# Binding a helical face of a RelE/StbE toxin with a nanobody

A surface that mixes hydrocarbon with charge makes competing demands on a binder. Covering nonpolar side chains is favorable, but taking water away from their charged neighbors is costly unless new polar contacts replace it. The site considered here, on a type II toxin-antitoxin mRNA interferase of the RelE/StbE family from Hyphomicrobiales, is such a surface. It is largely helical, and its leucine, isoleucine and valine side chains lie among those of lysine, arginine, glutamine and glutamate.

Target sequence: MKALRLATQFKKDLRLMQSRGLRIAKLEAIVGKLRDGLPLSPIDDDHPLKGPWQSYRCCHVQGDWVLIYKITPDEVLLARTGAHADIFE

Starting nanobody (VHH) sequence: EVQLVESGGGLVQPGGSLRLSCAASGFTFSRHSMGWFRQAPGQEREFVALILWDVAITDYSDSAKGRFTISRDNAKNTVYLQMNSLKPEDTGVYFCAANKGSEFSDADEDYAYWGQGTQVTVSS

Predicted structure:
Amino acid sequence: MKALRLATQFKKDLRLMQSRGLRIAKLEAIVGKLRDGLPLSPIDDDHPLKGPWQSYRCCHVQGDWVLIYKITPDEVLLARTGAHADIFE
Amino acid sequence: EVQLVESGGGLVQPGGSLRLSCAASGFTFSRHSMGWFRQAPGQEREFVALILWDVAITDYSDSAKGRFTISRDNAKNTVYLQMNSLKPEDTGVYFCAANKGSEFSDADEDYAYWGQGTQVTVSS
């Protein structure tokens, strides 16, 4: 598995999502695939980002809940997670 | 009865390695986030590492990052802490703890079950 790095804001985001009662099982499954270098499912709608998020990717955990991440040869960086509107608007 | 039993502590030279184990019983281990905490003499207990129940998400204190690795085996009800590049500052009693649920938390008040601890001594 690749090393995992959590941005400070990602940790805050995750605590917020859990406090709202959102279950993190699907997020963990996605992160597991990323760390193993495995492709995500088509329904995760994984895609590159542009503009201020250039070099990052976005995928959909559930509904409007997204994960913003970056993969390098050595690590998976989790940058943000949460409702699409809260992150992009 | 809930039990968390740490093992694998000991005396080691700086730069050395230790692997701590924590055997859990008396609760549904696979539904709880697990953590390692440590306490040096005269210090408050501090967070070292956590792992969520589905092994993919972990976090570490700044002092542990890059040197320590938390892992778990849900089939064996065991959580591990691999400690590499040990320093005298790592000396203390290491506690295994089970979160009240599945929370992503480095705060000791969010942990419901605690082991007795295992001594790690890194002699300079």

All structures and outcomes described here are computed rather than measured, and real binding may differ. Residues are numbered sequentially along each chain, not by an antibody convention. Each mutant is made from, and compared with, the best design so far, called the template.

## Nonpolar and backbone contacts of CDR3 and CDR2

Introducing Phe104Gly into the binder greatly lowers its predicted affinity for the target. In the template, this CDR3 phenylalanine rests against the target's Leu6, Lys11, Leu14 and Arg15 and makes a backbone hydrogen bond to Gln18. Glycine has no side chain to cover that surface, and the mutant cannot be placed reliably on the target, which suggests that the ring is an anchor.

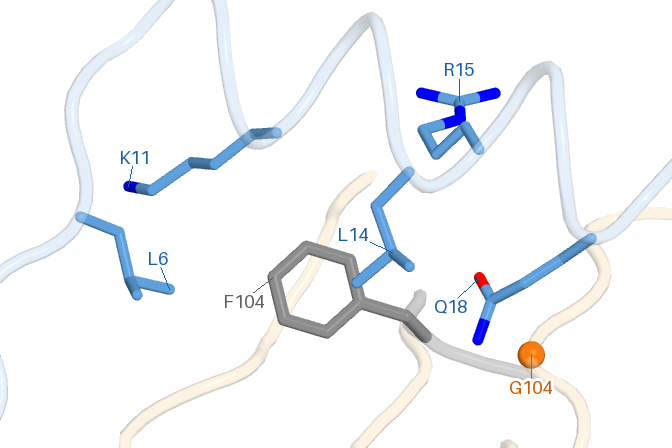
Phe104Gly is shown with the old side chain in gray, the new residue in orange and the target's Leu6, Lys11, Leu14, Arg15 and Gln18 in blue. Here and below, any dashes link polar atoms that lie close in one sampled model; only those that persist from model to model count as bonds in the text.

After Leu52Asn, the binder is predicted to hold the target far more loosely than the template does. Leu52, in CDR2, lies against the target's Ile24 and Glu28, whereas the mutant has no well-defined binding mode. Asparagine is not much smaller than leucine, so the likely cost is that of placing a polar amide where hydrocarbon is needed.

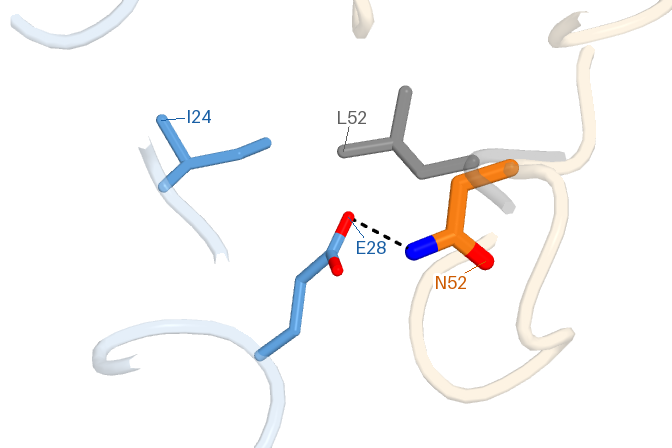
Leu52Asn is shown beside the target's Ile24 and Glu28.

With Asp54Phe in CDR2, modelled binding worsens. Asp54 touches the target's Glu28 and makes a backbone hydrogen bond to it, at the price of bringing like charges together. Phenylalanine removes the repulsion and still touches Glu28, but the hydrogen bond disappears, perhaps because the bulky ring hinders the approach of the backbone.

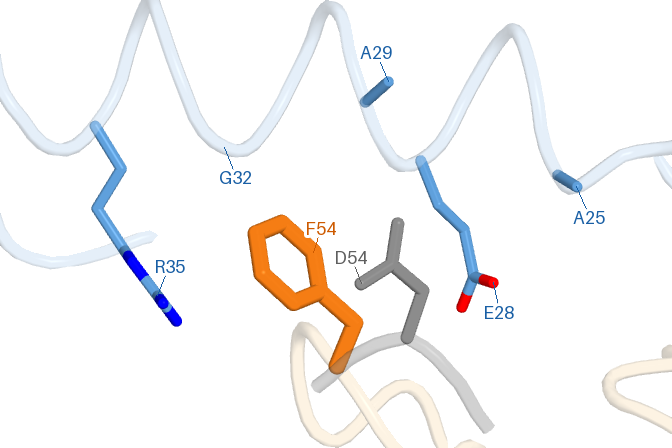
Asp54Phe is shown with the target's Ala25, Glu28, Ala29, Gly32 and Arg35.

The Phe104Asp mutant has a computed affinity far below that of the template. The contacts of the ring around the target's Leu6 and Leu14 again give way to an uncertain placement of the whole binder. A carboxylate could in principle pair with the target's Lys11 or Arg15, but this result and the glycine mutant together point to a need for nonpolar bulk.

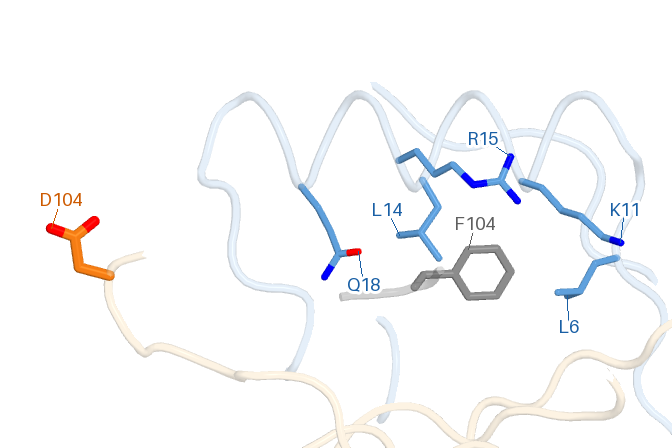
Phe104Asp is laid onto the template's pose, beside the target's Leu6, Lys11, Leu14, Arg15 and Gln18.

## CDR2 along the Glu28 helix

Introducing Ala56Val lowers the binder's predicted affinity. Ala56 sits against the target's Glu28 and Val31, with a backbone hydrogen bond to Arg35. Valine keeps that bond and the Val31 contact but trades Glu28 for Gly32, and the binder's neighboring Ile57 loses contact with the target's Leu27 and Val31. The branched side chain seems to gain room at its neighbor's expense.

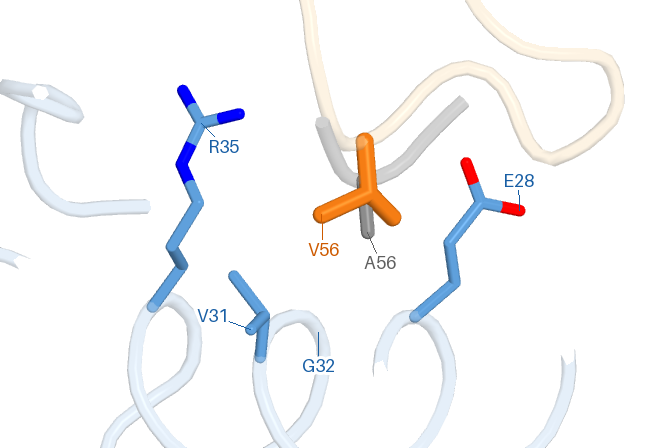
Ala56Val is shown with the target's Glu28, Val31, Gly32 and Arg35.

After Ala56Ile, the binder is expected to grip the target more loosely than the template does. Isoleucine retains the contacts of alanine and also reaches the target's Gly32, but the backbone hydrogen bond from the binder's Asp54 to Glu28 is lost. Both larger residues thus disturb a contact elsewhere in the loop, suggesting that the space suits a methyl group.

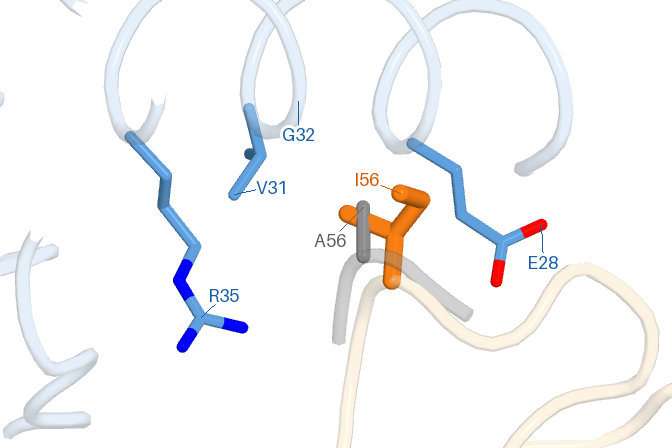
Ala56Ile is shown with the target's Glu28, Val31, Gly32 and Arg35.

With Asp54Gly, modelled binding improves greatly, and this mutant becomes the template. Glycine keeps the backbone hydrogen bond to the target's Glu28 while removing the adjacent negative charge. Binder residues 54 and 56 both stop packing against Glu28, apparently at little cost. The comparison with phenylalanine suggests that relieving the repulsion pays when no bulk is added to disturb the loop.

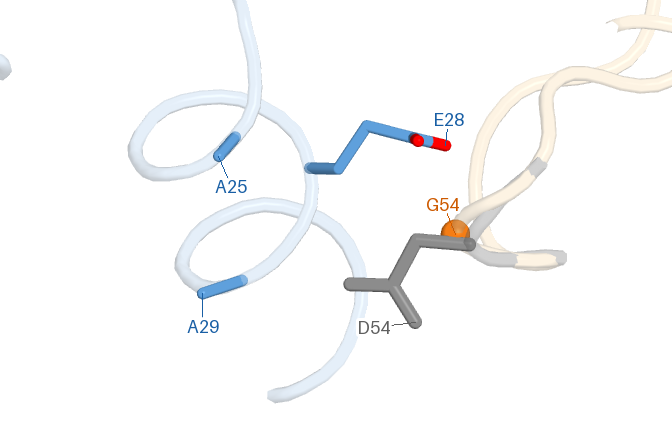
Asp54Gly is shown beside the target's Ala25, Glu28 and Ala29.

The Gly54Gln mutant has a much lower predicted affinity than the new template. Glutamine preserves the backbone hydrogen bond and adds packing against the target's Glu28, but the binder shifts. Its Trp53 and Val55 gain hydrogen bonds to Glu28, the latter through the backbone, and Val55 meets the target's Val31. In exchange, Leu52 leaves the target's Ile24, and Ala56 loses both Val31 and its bond to Arg35. Even a neutral side chain at position 54 therefore appears to force a poorer fit.

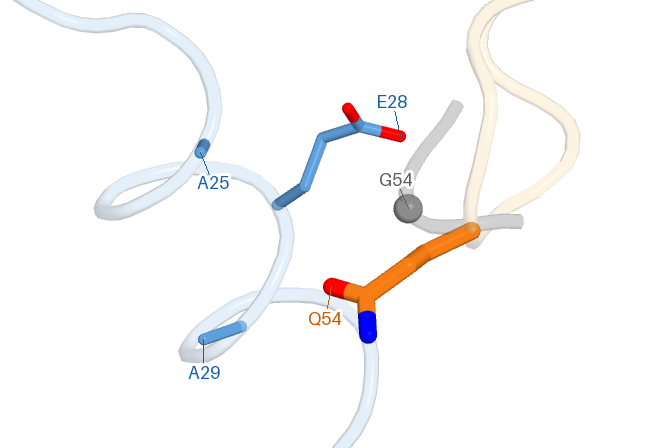
Gly54Gln is shown beside the target's Ala25, Glu28 and Ala29.

Introducing Val55Gly raises the binder's computed affinity, and the mutation is carried forward with Gly54. Valine only grazes the target's Glu28 and Arg35, so little packing is sacrificed. Glycine forms a backbone hydrogen bond to Glu28, and the binder's Ala56 gains one too. Because glycine allows backbone angles that are unfavorable for valine, it may let the loop curve more closely around the glutamate.

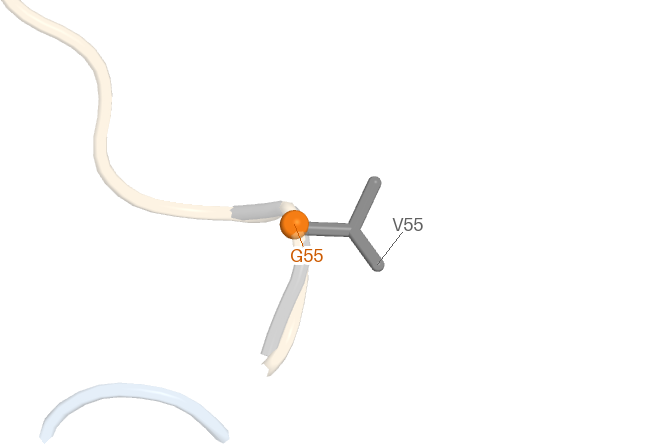
Val55Gly is shown with no target residue close enough to be drawn.

## Positions around the main contact surface

After Asp108Ile, the binder is predicted to hold the target about as tightly as the template does. Neither residue makes a lasting contact with the target from this CDR3 position, which is consistent with so large a chemical change having so little effect. The template keeps Asp108.

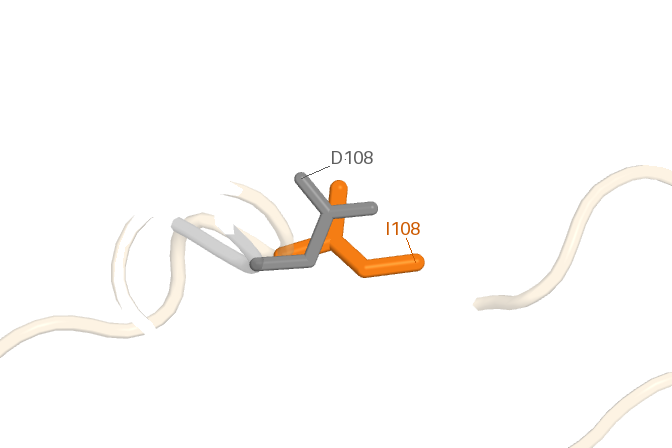
Asp108Ile is shown with no target residue near enough to appear.

With Trp53Pro in CDR2, modelled binding improves, and proline joins the two glycines in the template. Tryptophan lies against the target's Ala25, whereas proline only brushes Ile24 and Glu28. Backbone hydrogen bonds from the binder's Ala56 and Ile57 to Glu28 are also lost, so the contacts do not explain the gain. Proline may steady the loop by restricting its backbone, although this is conjecture.

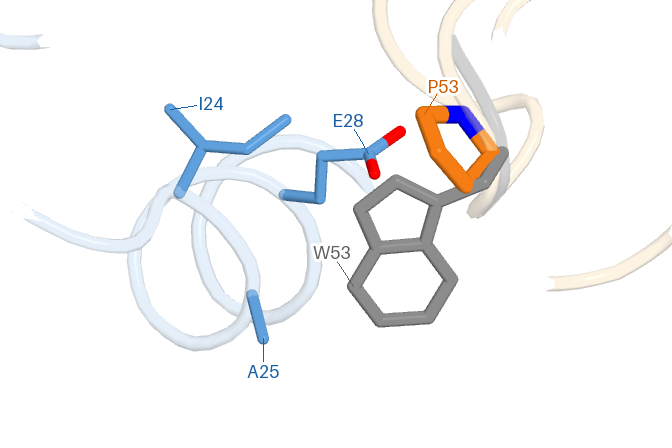
Trp53Pro is shown with the target's Ile24, Ala25 and Glu28.

The Gly55Leu mutant has a lower expected affinity than the template. Leucine makes the same backbone hydrogen bond to the target's Glu28 as glycine and adds no packing, so the contacts offer no clear cause. Since glycine outperforms both valine and leucine, the position probably rewards backbone freedom.

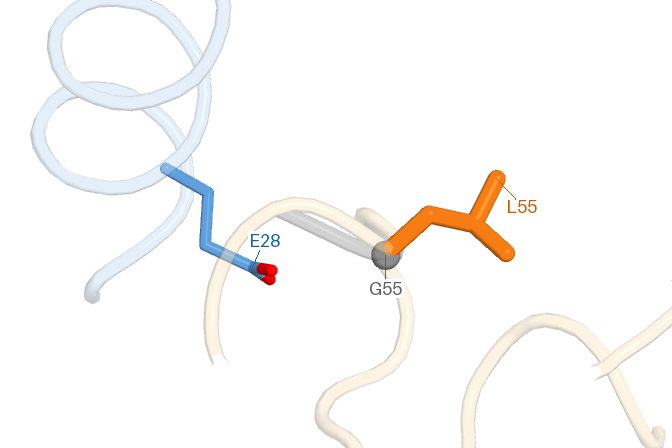
Gly55Leu is shown beside the target's Glu28.

## The surface around Gln18 and Lys11

Introducing Glu103Phe into CDR3 leaves predicted affinity about the same, and the template is unchanged. Glutamate and phenylalanine alike make only glancing contact with the target's Gln18. Although it is next in sequence to Phe104, the new ring seems to find no surface to cover.

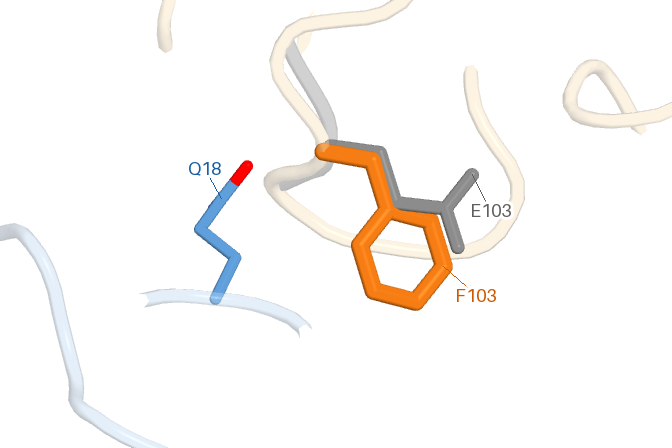
Glu103Phe is shown beside the target's Gln18.

After Ser102Gly, the binder is expected to hold on about as firmly as the template, which retains serine. Both residues make a backbone hydrogen bond from CDR3 to the target's Gln18, so the serine hydroxyl appears dispensable.

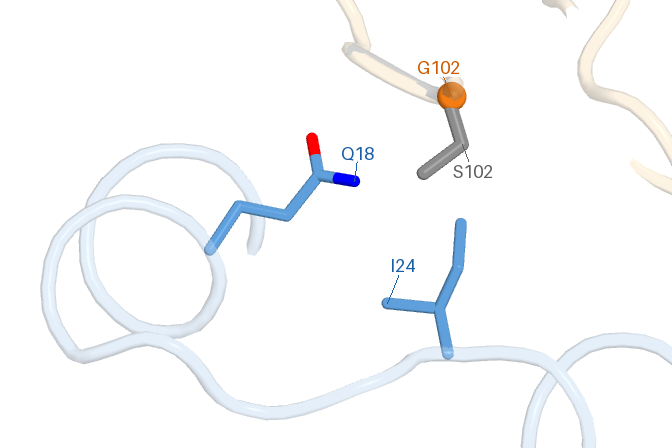
Ser102Gly is shown with the target's Gln18 and Ile24.

With Ser102Pro, modelled binding holds steady, and the mutation is not adopted. The backbone hydrogen bond to the target's Gln18 survives again. As proline has no amide hydrogen to donate, the bond presumably uses the carbonyl oxygen that serine, glycine and proline all share.

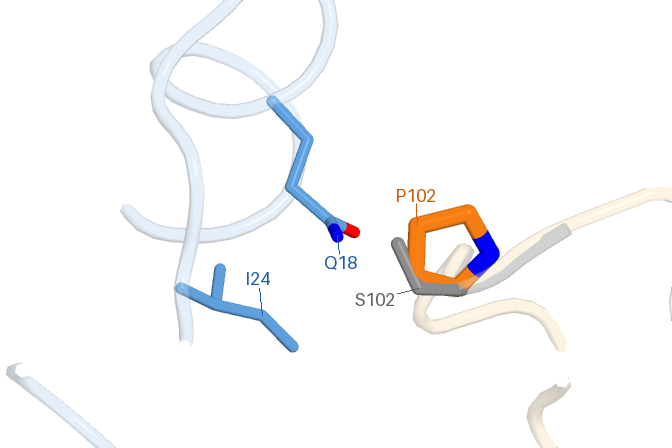
Ser102Pro is shown with the target's Gln18 and Ile24.

The Glu103Ser mutant roughly matches the template in computed affinity and is not carried forward. Serine, like glutamate, scarcely reaches the target's Gln18. Acidic, aromatic and small polar residues all fare alike here, as would be expected of a side chain facing mostly solvent.

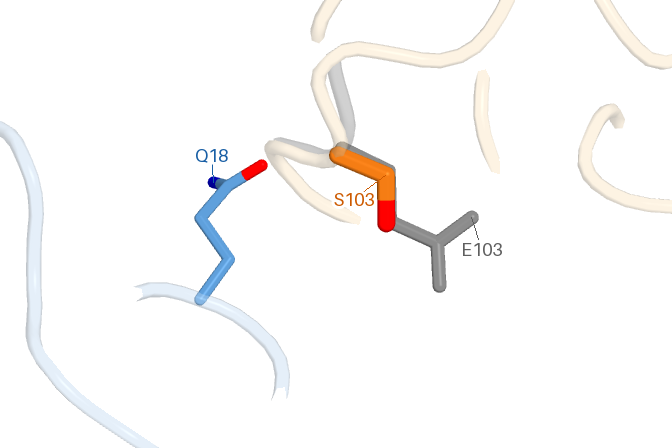
Glu103Ser is shown beside the target's Gln18.

Introducing Asp59Ile into CDR2 lowers predicted affinity, so the template keeps aspartate. Asp59 nestles against the target's Leu6 and Lys11 and forms a salt bridge with the lysine. Isoleucine still touches Lys11 but loses both the ion pair and the Leu6 contact. The acid may also help to offset the binder's framework Lys65, whose positive charge lies near that of Lys11.

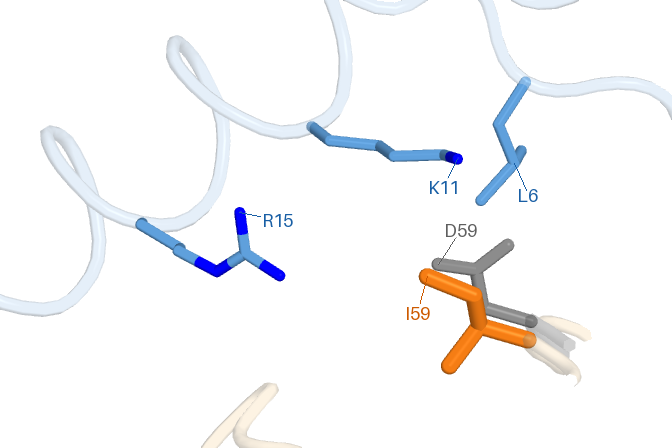
Asp59Ile is shown with the target's Leu6, Lys11 and Arg15.

## The interface as a whole

The best design of the series carries Trp53Pro, Asp54Gly and Val55Gly. Its interface is modelled with confidence, and it is predicted to bind far better than the starting nanobody.

Final sequence: EVQLVESGGGLVQPGGSLRLSCAASGFTFSRHSMGWFRQAPGQEREFVALILPGGAITDYSDSAKGRFTISRDNAKNTVYLQMNSLKPEDTGVYFCAANKGSEFSDADEDYAYWGQGTQVTVSS

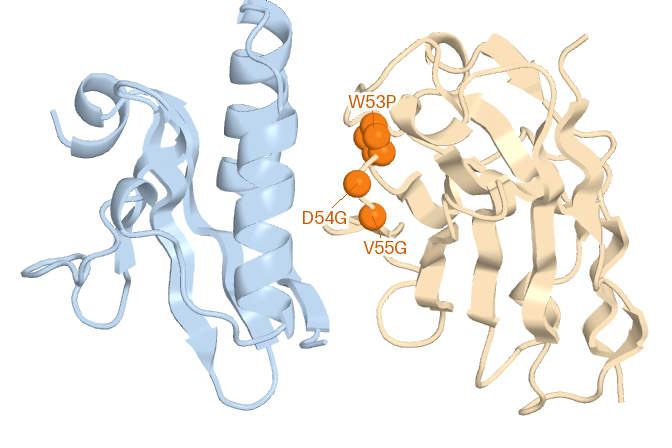
The final complex is shown with the target in pale blue, the binder in pale orange and the Trp53Pro, Asp54Gly and Val55Gly sites as orange spheres.

The predictions favor a binder that covers the target's nonpolar surface from both loops. Phe104 supplies a large hydrophobic group over the target's Leu6, Lys11 and Leu14, while Leu52 lies against Ile24 and Glu28. The binder's Ile57, which is not varied here, covers Leu27, Glu28 and Val31. An acid at position 59 is favored as a partner for the target's Lys11.

Near the target's Glu28, the predictions favor contact through the backbone, with glycines at binder positions 54 and 55 and proline before them. Alanine at 56 is enough to meet Val31 while its backbone bonds to Arg35. Binder positions 102, 103 and 108 tolerate the substitutions tried but gain nothing from them. The changes to avoid are removing the ring at 104, making 52 polar, giving up the salt bridge at 59, placing an acid beside Glu28, and adding bulk at positions 54 to 56.